Stepwise mutation of a two-helix minibinder against the PNKP phosphatase domain protein of Methylophaga aminisulfidivorans

The surface covered by the binder combines a greasy helical patch, a strand edge flanked by arginines, and the chain's C-terminal tail, which ends in a tyrosine. It belongs to the polynucleotide kinase PNKP phosphatase domain-containing protein from Methylophaga aminisulfidivorans, and the sequence studied may be only one domain of that protein. The binder was a 64-residue minibinder with two helices joined by an acidic loop.

Target sequence: MTDKPLYIFDIDGTLANIEHRLHFIKSEKQDWESFNKECFYDQPYKDICFLAMSLMMSSDVYFFTGRMDKPEDEVRINTWKWLERNLNSYIDEERLVMRANSDYRPDDIVKEEMYKNMLQEDKDRLICVFDDRQRVVDMWRSIGVRCLQVKEGDY
Starting binder sequence: MDKKDKQLLKAIEEIFEAYKELKKELKKDDDDDDDDDGKEKAKQSSFKNVLSELMKEFLKELKK

Modelled complex:
């Protein structure tokens, strides 16, 4: 049993800037396939990625994302490759926890379920969550988990 | 402060120390023209701002 600290990072809006692909789904004819597949090309929020890399040196770091694990669009594999590239580290695939395919519930509900599914020993080691969405931040705080809200441009 | 809060504070301190070491290594590895202050200051300022905002959030949560 390790007593190693554990941290959770959100991806969209926290580690990854998704603005470049929003046009695929804001058009009248939504192109979800392109939107999903282009996640590999998201630009990193470099300072937050540096924070994650720094924590990985002495801690277990998990990634909880609302990205839907849709195999035909390769979302999981492209997200995983994106993380390894931008965090310059091997990422154990089990550390990437994603919204299940066809799960359309709000992010806060999905992420609360991801938390509830964690092993108790991992919950006990969880020091802090980093997320940018107020609804998700409020959820973490409501269940007694320290959550630090990341805001692009507030630096 | 409880145990997890102390661990978080220690982690922030260690991140700051790791940043200082990275900054030192970047000056050594940077094509030996030490003066790229624009990039170094922007990178240093931005990450210091991230740490500062995270500390502010942490302190705000501790008051609750």
């Amino acid at each position: 049993m390790t007593d190693k600290p554990l941290y959770i990072f959100d991806i969209d809006g926290t580690l990854a800037n998704i603005e470049h692909r929003l046009h695929f789904i804001k058009s009248e004819k939504q192109d979800w396939e392109s939107f999903n597949k282009e996640c590999f090309y998201d630009q990193p929020y470099k300072d937050i990625c540096f924070l994650a890399m720094s924590l990985m040196m002495s801690s277990d770091v998990y990634f909880f994302t609302g990205r839907m694990d849709k195999p035909e669009d390769e979302v999981r594999i492209n997200t995983w490759k994106w993380l390894e590239r931008n965090l310059n580290s091997y990422i154990d695939e089990e550390r990437l926890v994603m919204r299940a395919n066809s799960d359309y519930r709000p992010d806060d509900i999905v992420k609360e379920e991801m938390y509830k599914n964690m092993l108790q020993e991992d919950k006990d080691r969880l020091i802090c969550v980093f997320d940018d969405r107020q609804r998700v931040v409020d959820m973490w705080r409501s269940i007694g988990v320290r959550c630090l809200q990341v805001k692009e441009g507030d630096y | 402060m409880d145990k997890k809060d102390k661990q978080l504070l220690k982690a922030i301190e260690e991140i700051f120390e790791a940043y200082k070491e990275l900054k030192k290594e970047l000056k050594k590895d940077d094509d030996d023209d030490d003066d790229d202050d624009g990039k170094e200051k922007a990178k240093q300022s931005s990450f210091k701002n991230v740490l500062s905002e995270l500390m502010k959030e942490f302190l705000k949560e501790l008051k609750k």

In the starting model, helix 1 of the binder ran along the target's Lys123 to Cys128 segment and reached Ser54 and Leu55. Helix 2 lay against the target's Asp47, Phe50 and Leu51 at one end, Tyr155, Phe130 and Leu148 in the middle, and Arg141 and Arg146 at the other end. Structures and binding outcomes alike were computed by a prediction model; they are reasonable estimates at best, and nothing was measured. Each step below was compared with the incumbent, the best design up to that point.

The first step combined two mutations, Phe47→Val and Lys64→Pro. Binder Phe47, on helix 2, lay against the target's Asp47, Phe50 and Leu51, while Lys64, at the C-terminal end, sat near the target's Arg141, a like charge. Computed Phe47→Val plus Lys64→Pro vs. the incumbent: negative for binding, and the incumbent was kept. The model gave no dependable placement for either new side chain. Valine offers less hydrophobic surface than phenylalanine, which may have contributed, but the two mutations were not separated.

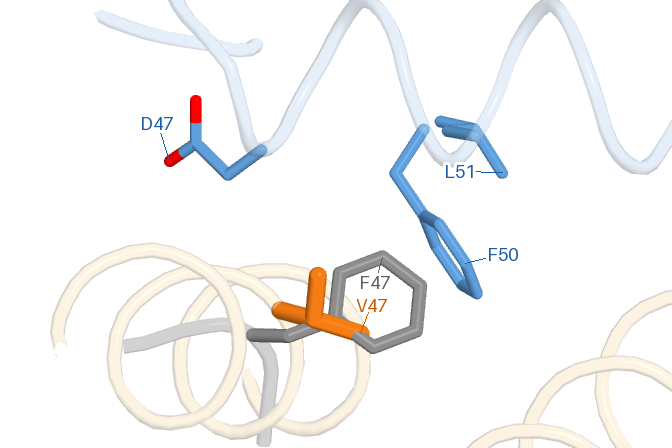
Close-up of Phe47→Val, with the old side chain gray, the new one orange and the target's Asp47, Phe50 and Leu51 blue. Dashes in these pictures mark polar contacts in a single prediction; the text goes by what most predictions agree on, which may be fewer bonds.

The second step was Glu14→Leu, on helix 1. Glu14 had no steady contact with the target. The binder bearing Glu14→Leu was predicted to underperform the incumbent, which stayed in place. Contacts of Leu14 could not be read with any certainty, and since the glutamate had touched nothing steadily, the contacts do not explain the result.

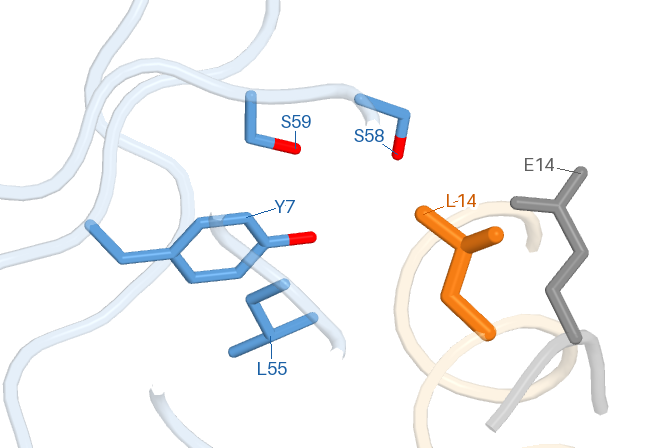
Close-up of Glu14→Leu near the target's Tyr7, Leu55, Ser58 and Ser59.

The third step returned to the same position with Glu14→Tyr, again replacing a glutamate without a steady target contact. With this mutation made, the binder was expected to bind the target worse, so the incumbent was retained. The placement of Tyr14 was uncertain. Leucine and tyrosine both remove a negative charge here, but no contact shows why that charge would matter.

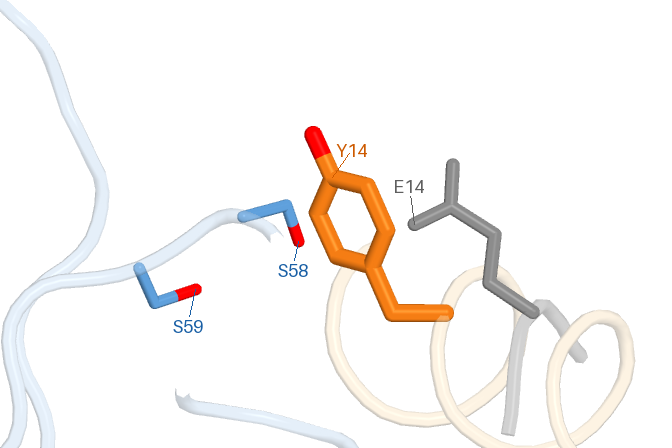
Close-up of Glu14→Tyr, laid onto the earlier design's pose, with the target's Ser58 and Ser59.

The fourth step was Leu54→Phe, in the middle of helix 2. Leu54 rested against the target's Phe130 and Leu148. The Leu54→Phe variant was thought to leave this binder far less able to bind the target, and the incumbent did not change. No trustworthy contacts were available for Phe54. A plausible reason is size: the bulkier aromatic ring may not have fitted where leucine did.

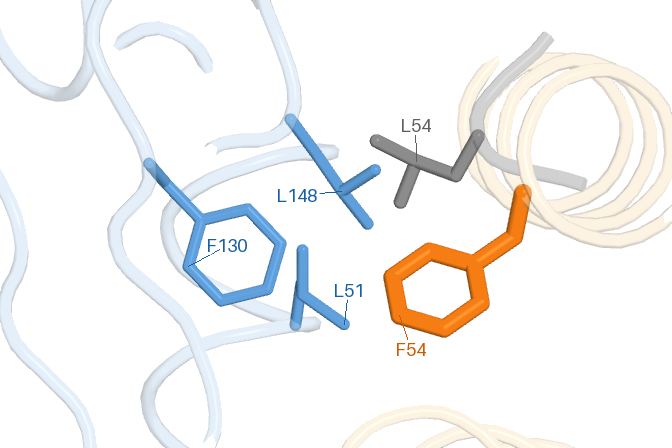
Close-up of Leu54→Phe, laid onto the earlier design's pose, with the target's Leu51, Phe130 and Leu148.

The fifth step was Ser46→Leu, near the start of helix 2, where Ser46 hydrogen-bonded to the target's Asp47. For the Ser46→Leu variant, binding to the target probably deteriorated, and the incumbent was carried on. The new side chain had no reliable modelled position. Leucine's side chain cannot form a hydrogen bond, so losing the one to Asp47 is a likely reason.

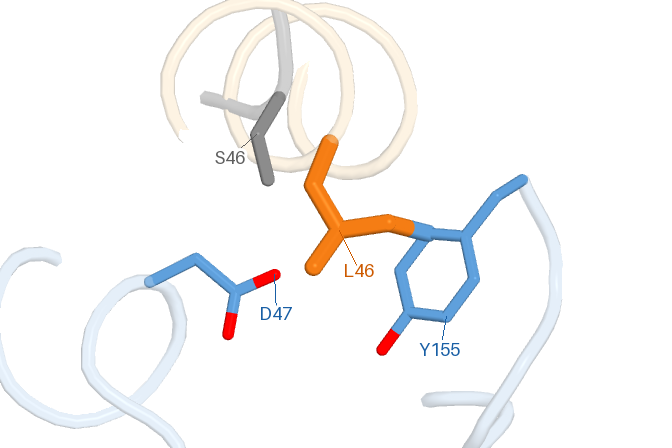
Close-up of Ser46→Leu with the target's Asp47 and Tyr155.

The sixth step paired Glu57→Ile with Glu61→Met, both on helix 2. Glu57 formed a salt bridge with the target's Arg141 and touched Leu148; Glu61 formed salt bridges with both Arg141 and Arg146. Computed Glu57→Ile plus Glu61→Met vs. the incumbent: about flat for binding, so the incumbent was not replaced. The binder adopted a different pose, in which Ile57 lay against Arg146 and Met61 had no steady contact with the target. The salt bridges of both glutamates were gone, and the changed pose may have compensated for them, though the contacts do not show how.

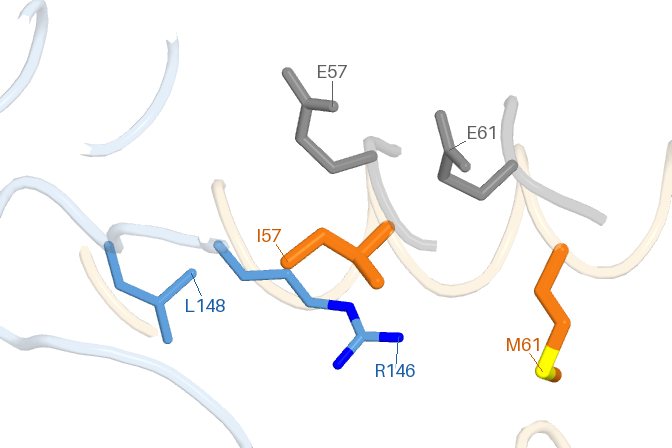
Close-up of Glu57→Ile and Glu61→Met, with the old binder laid onto the new pose and the target's Arg146 and Leu148.

The seventh step paired Leu8→Met with Ile15→Leu on helix 1. Leu8 touched the target's Ile127 and Cys128, and Ile15 touched Ser54 and Leu55. The binder bearing both mutations was predicted to underperform the incumbent by a wide margin, and the incumbent remained. Neither new residue could be placed with assurance. All four side chains are hydrophobic, so the loss may reflect a dependence on shape, but which mutation mattered is unknown.

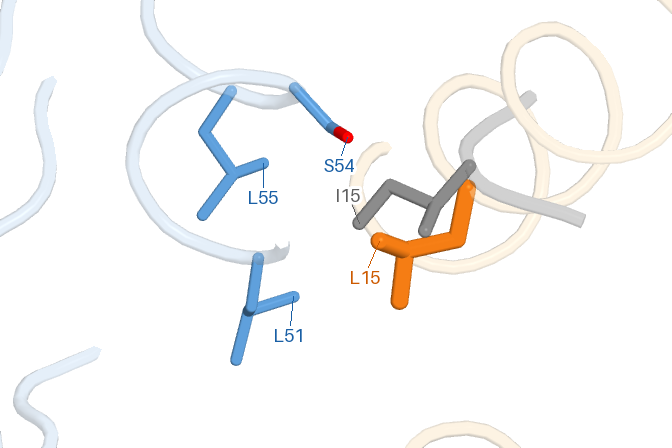
Close-up of Ile15→Leu, laid onto the earlier design's pose, with the target's Leu51, Ser54 and Leu55.

The eighth step was Glu53→Val on helix 2, where Glu53 lay against the target's Tyr155. With valine there, the binder was predicted to bind the target worse, and the incumbent stood. The contacts of Val53 were too uncertain to interpret. Valine is shorter and uncharged, and either difference could have weakened the fit beside the tyrosine.

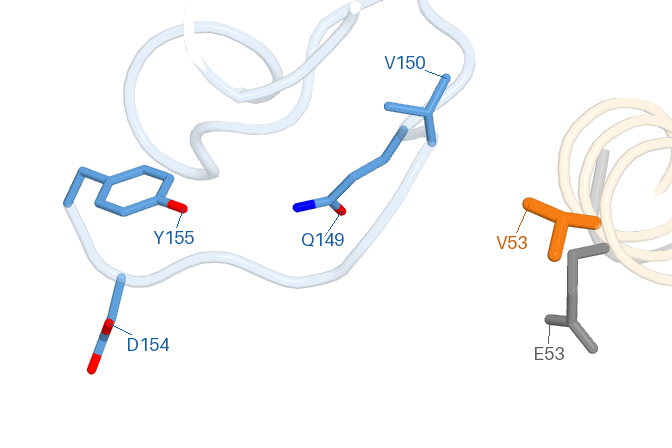
Close-up of Glu53→Val with the target's Gln149, Val150, Asp154 and Tyr155.

The ninth step joined Ile15→Tyr on helix 1 with Leu62→Trp on helix 2. Ile15 touched the target's Ser54 and Leu55, whereas Leu62 made only marginal contact with Arg146. The double variant was thought to leave this binder far less able to bind the target, and the incumbent held. The model did not settle either aromatic residue. Both replacements are much larger than the originals, so crowding is a possible cause, at one position or both.

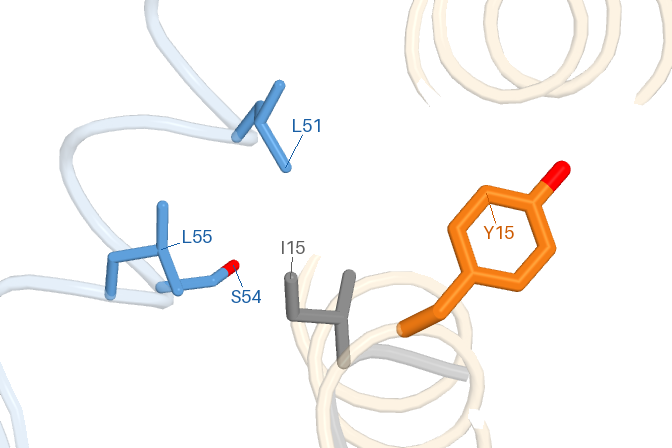
Close-up of Ile15→Tyr, laid onto the earlier design's pose, with the target's Leu51, Ser54 and Leu55.

The tenth step joined Leu22→Val, on helix 1, with Lys64→Ser. Leu22 only grazed the target's Phe50, and Lys64 sat near the like-charged Arg141. For this double variant, binding to the target probably deteriorated, so the incumbent was unchanged. No firm contacts emerged for Val22 or Ser64. Valine is smaller than leucine and may have given up what little contact there was with Phe50, but the pair leaves the cause open.

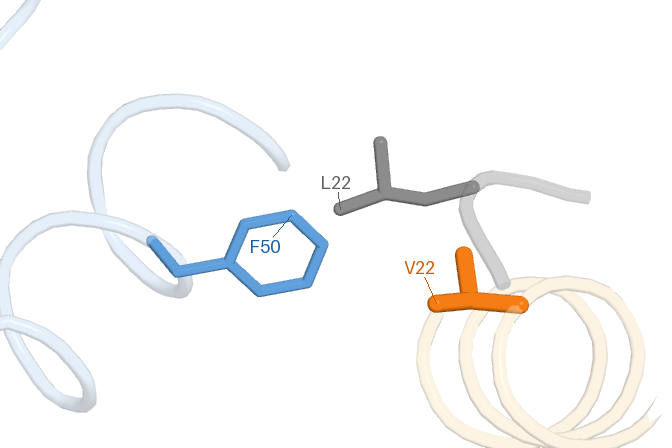
Close-up of Leu22→Val with the target's Phe50.

The eleventh step combined Lys4→Ile, on helix 1, with Glu53→Gln. The side chain of Lys4 hydrogen-bonded to the backbone of the target's Lys123, Asp124 and Leu126 and also lay against Leu126 and Ile127; Glu53 touched Tyr155. Computed Lys4→Ile plus Glu53→Gln vs. the incumbent: negative for binding, and the incumbent was kept. Neither new side chain had a dependable position. Isoleucine cannot make the hydrogen bonds of lysine, a probable part of the loss, although the glutamine may have contributed.

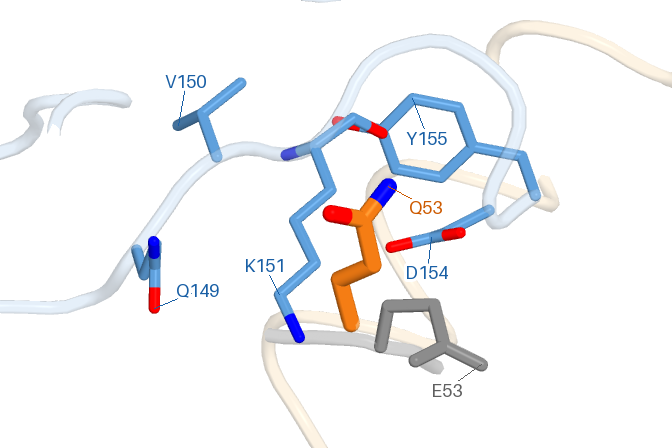
Close-up of Glu53→Gln, laid onto the earlier design's pose, with the target's Gln149, Val150, Lys151, Asp154 and Tyr155.

The twelfth step was Glu53→Ala, which tested the contact with the target's Tyr155 using a much smaller side chain. The binder bearing Glu53→Ala was predicted to underperform the incumbent, which was retained. Contacts for Ala53 could not be assigned. Alanine has little side chain left to cover the tyrosine, which fits the predicted loss.

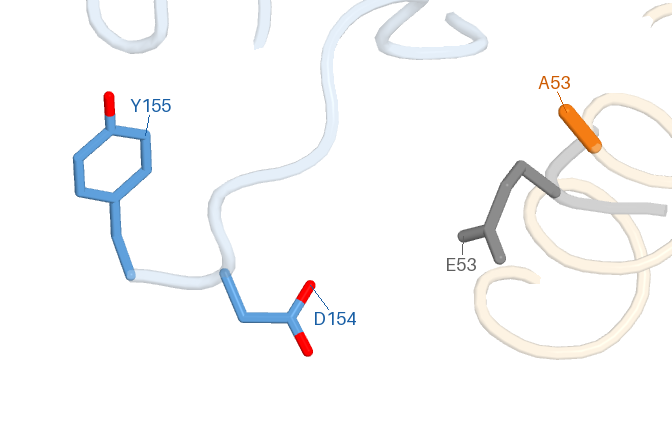
Close-up of Glu53→Ala with the target's Asp154 and Tyr155.

The thirteenth step was Ile15→Thr, made alone, at the helix 1 position that touched the target's Ser54 and Leu55. With threonine there, the binder was expected to bind the target worse, and the incumbent stayed. This time the contacts could be read: Thr15 hydrogen-bonded to Ser54 and touched Phe50, Leu51 and Ser54, and binder Ala18 gained contact with Phe50. The pose shifted, however. Lys4 lost its hydrogen bond to the backbone of Lys123 and its contact with Leu126, and Leu54 lost Phe130. The new hydrogen bond apparently did not repay these losses and the less hydrophobic side chain.

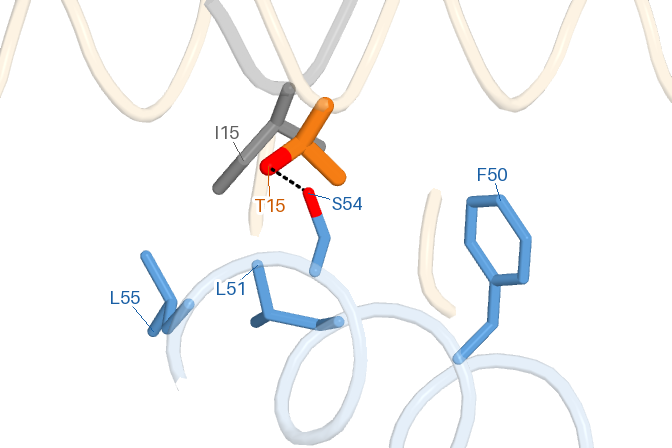
Close-up of Ile15→Thr with the target's Phe50, Leu51, Ser54 and Leu55.

The fourteenth step was Leu54→Tyr, replacing the leucine that rested on the target's Phe130 and Leu148. The Leu54→Tyr variant was thought to leave this binder far less able to bind the target, so the incumbent was not displaced. Tyr54 had no reliable placement. As with phenylalanine at this position, a large aromatic ring was probably too bulky.

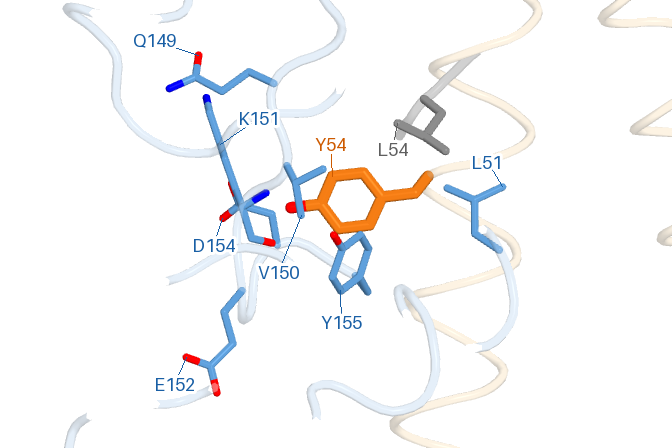
Close-up of Leu54→Tyr, laid onto the earlier design's pose, with the target's Leu51, Gln149, Val150, Lys151, Glu152, Asp154 and Tyr155.

The fifteenth step was Val50→Leu on helix 2, where Val50 touched the target's Asp47 and Tyr155. For the Val50→Leu variant, binding to the target probably improved, and by a large margin; it became the new incumbent. Leu50 kept both contacts and added Ile48 and Leu51. The longer hydrophobic side chain likely covered more of the greasy helical patch.

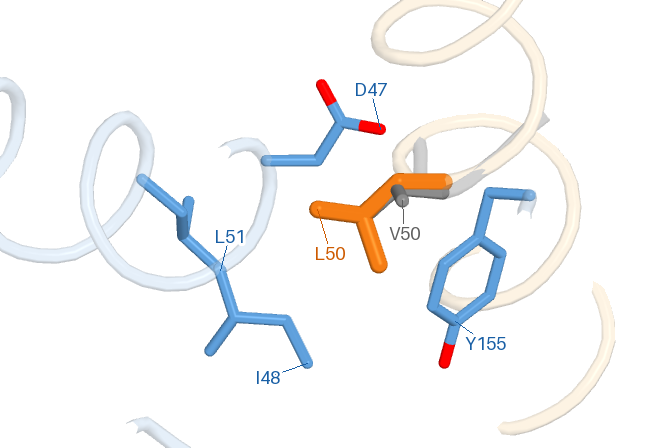
Close-up of Val50→Leu with the target's Asp47, Ile48, Leu51 and Tyr155.

The sixteenth step, made on the Leu50 design, was Ser46→Gly, at the residue that hydrogen-bonded to the target's Asp47. Computed Ser46→Gly vs. the incumbent: negative for binding, and the Leu50 design was kept. Gly46 retained only a faint contact with Asp47. Glycine, like leucine before it, has no side chain able to form the hydrogen bond.

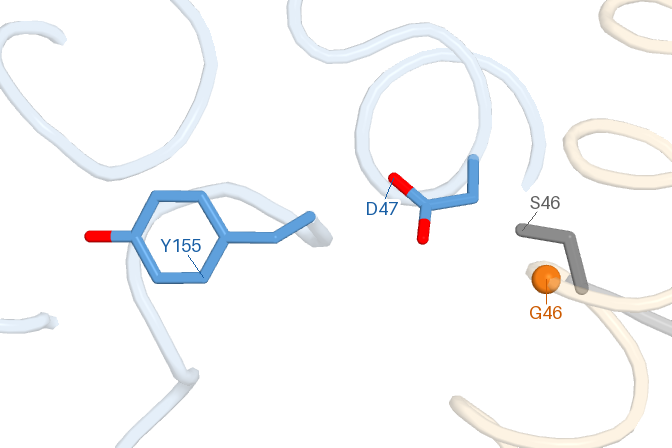
Close-up of Ser46→Gly with the target's Asp47 and Tyr155.

The seventeenth step paired Ile12→Leu, on helix 1, with Glu61→Gln, on helix 2. Ile12 had no steady contact with the target; in the Leu50 design, Glu61 formed a salt bridge with Arg141. The binder bearing both mutations was predicted to outperform the incumbent and took its place. Leu12 still touched nothing steadily. Gln61 exchanged the salt bridge for hydrogen bonds to Arg146 and to the backbone of Cys147, while Glu57 gained one to the backbone of Gln149, and Lys64 no longer sat close to Arg141. Glutamine's polar side chain suits such bonding, but the pair was not separated, so the gain cannot be assigned to it alone.

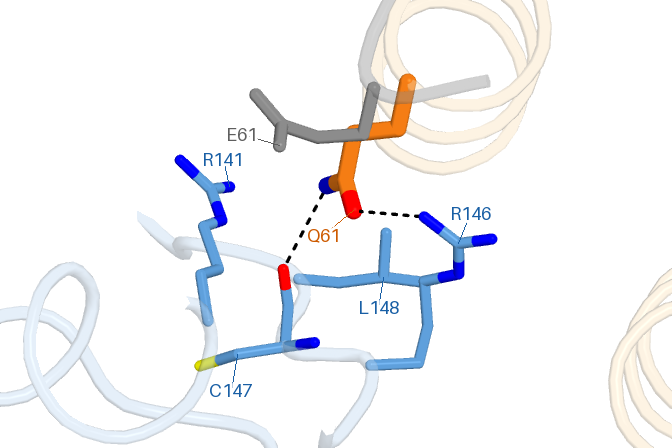
Close-up of Glu61→Gln with the target's Arg141, Arg146, Cys147 and Leu148.

The eighteenth step was Asp35→Lys, in the acidic loop between the helices, where Asp35 had no steady contact with the target. With lysine there, the binder was predicted to bind about equally well, and the incumbent was not replaced. Lys35 made no steady contact either, which is consistent with a position away from the interface tolerating even a reversal of charge.

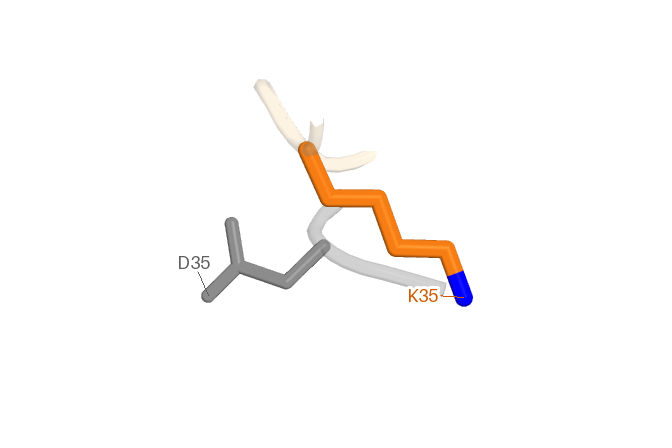
Close-up of Asp35→Lys, with the old binder laid onto the new pose and no target residue close enough to be drawn.

The best design overall was therefore the one from the seventeenth step, carrying Val50→Leu, Ile12→Leu and Glu61→Gln. It was predicted to bind far better than the starting design.

Final binder sequence: MDKKDKQLLKALEEIFEAYKELKKELKKDDDDDDDDDGKEKAKQSSFKNLLSELMKEFLKQLKK

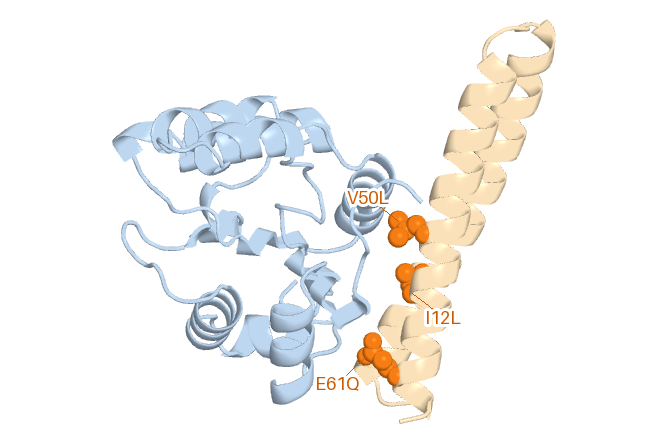
The whole final complex, with the target pale blue, the binder pale orange and the side chains that differ from the start shown as orange spheres.

Taken together, the predictions favor a binder that presents a well-fitted hydrophobic face to this target, with polar groups at its edges. At position 50, leucine was favored over valine beside the target's Asp47, Ile48, Leu51 and Tyr155. At position 54, leucine was favored, and both aromatic replacements were predicted to be very costly. Position 15 appeared to need isoleucine against Ser54 and Leu55: threonine alone was unfavorable, while the leucine and tyrosine results came with second mutations. Phe47 and Leu8 also look worth keeping, though they were tested only in pairs.

Among the polar positions, Ser46 was favored for its hydrogen bond to Asp47, since leucine and glycine both scored as losses. Glu53 was favored beside Tyr155 over valine and alanine, and glutamine did not rescue it in a paired test. Lys4 probably matters for its hydrogen bonds to the target's backbone, again with the doubt of a pair. Near Arg141 and Arg146, the predictions favor Glu57 together with Gln61, yet replacing both original glutamates with hydrophobic residues was about neutral in a different pose, so this region seems more flexible. Glu14 is best left alone, for reasons the contacts do not reveal. What the predictions advise against is oversized aromatic side chains at position 54, and the removal of polar groups that already hydrogen-bond to the target.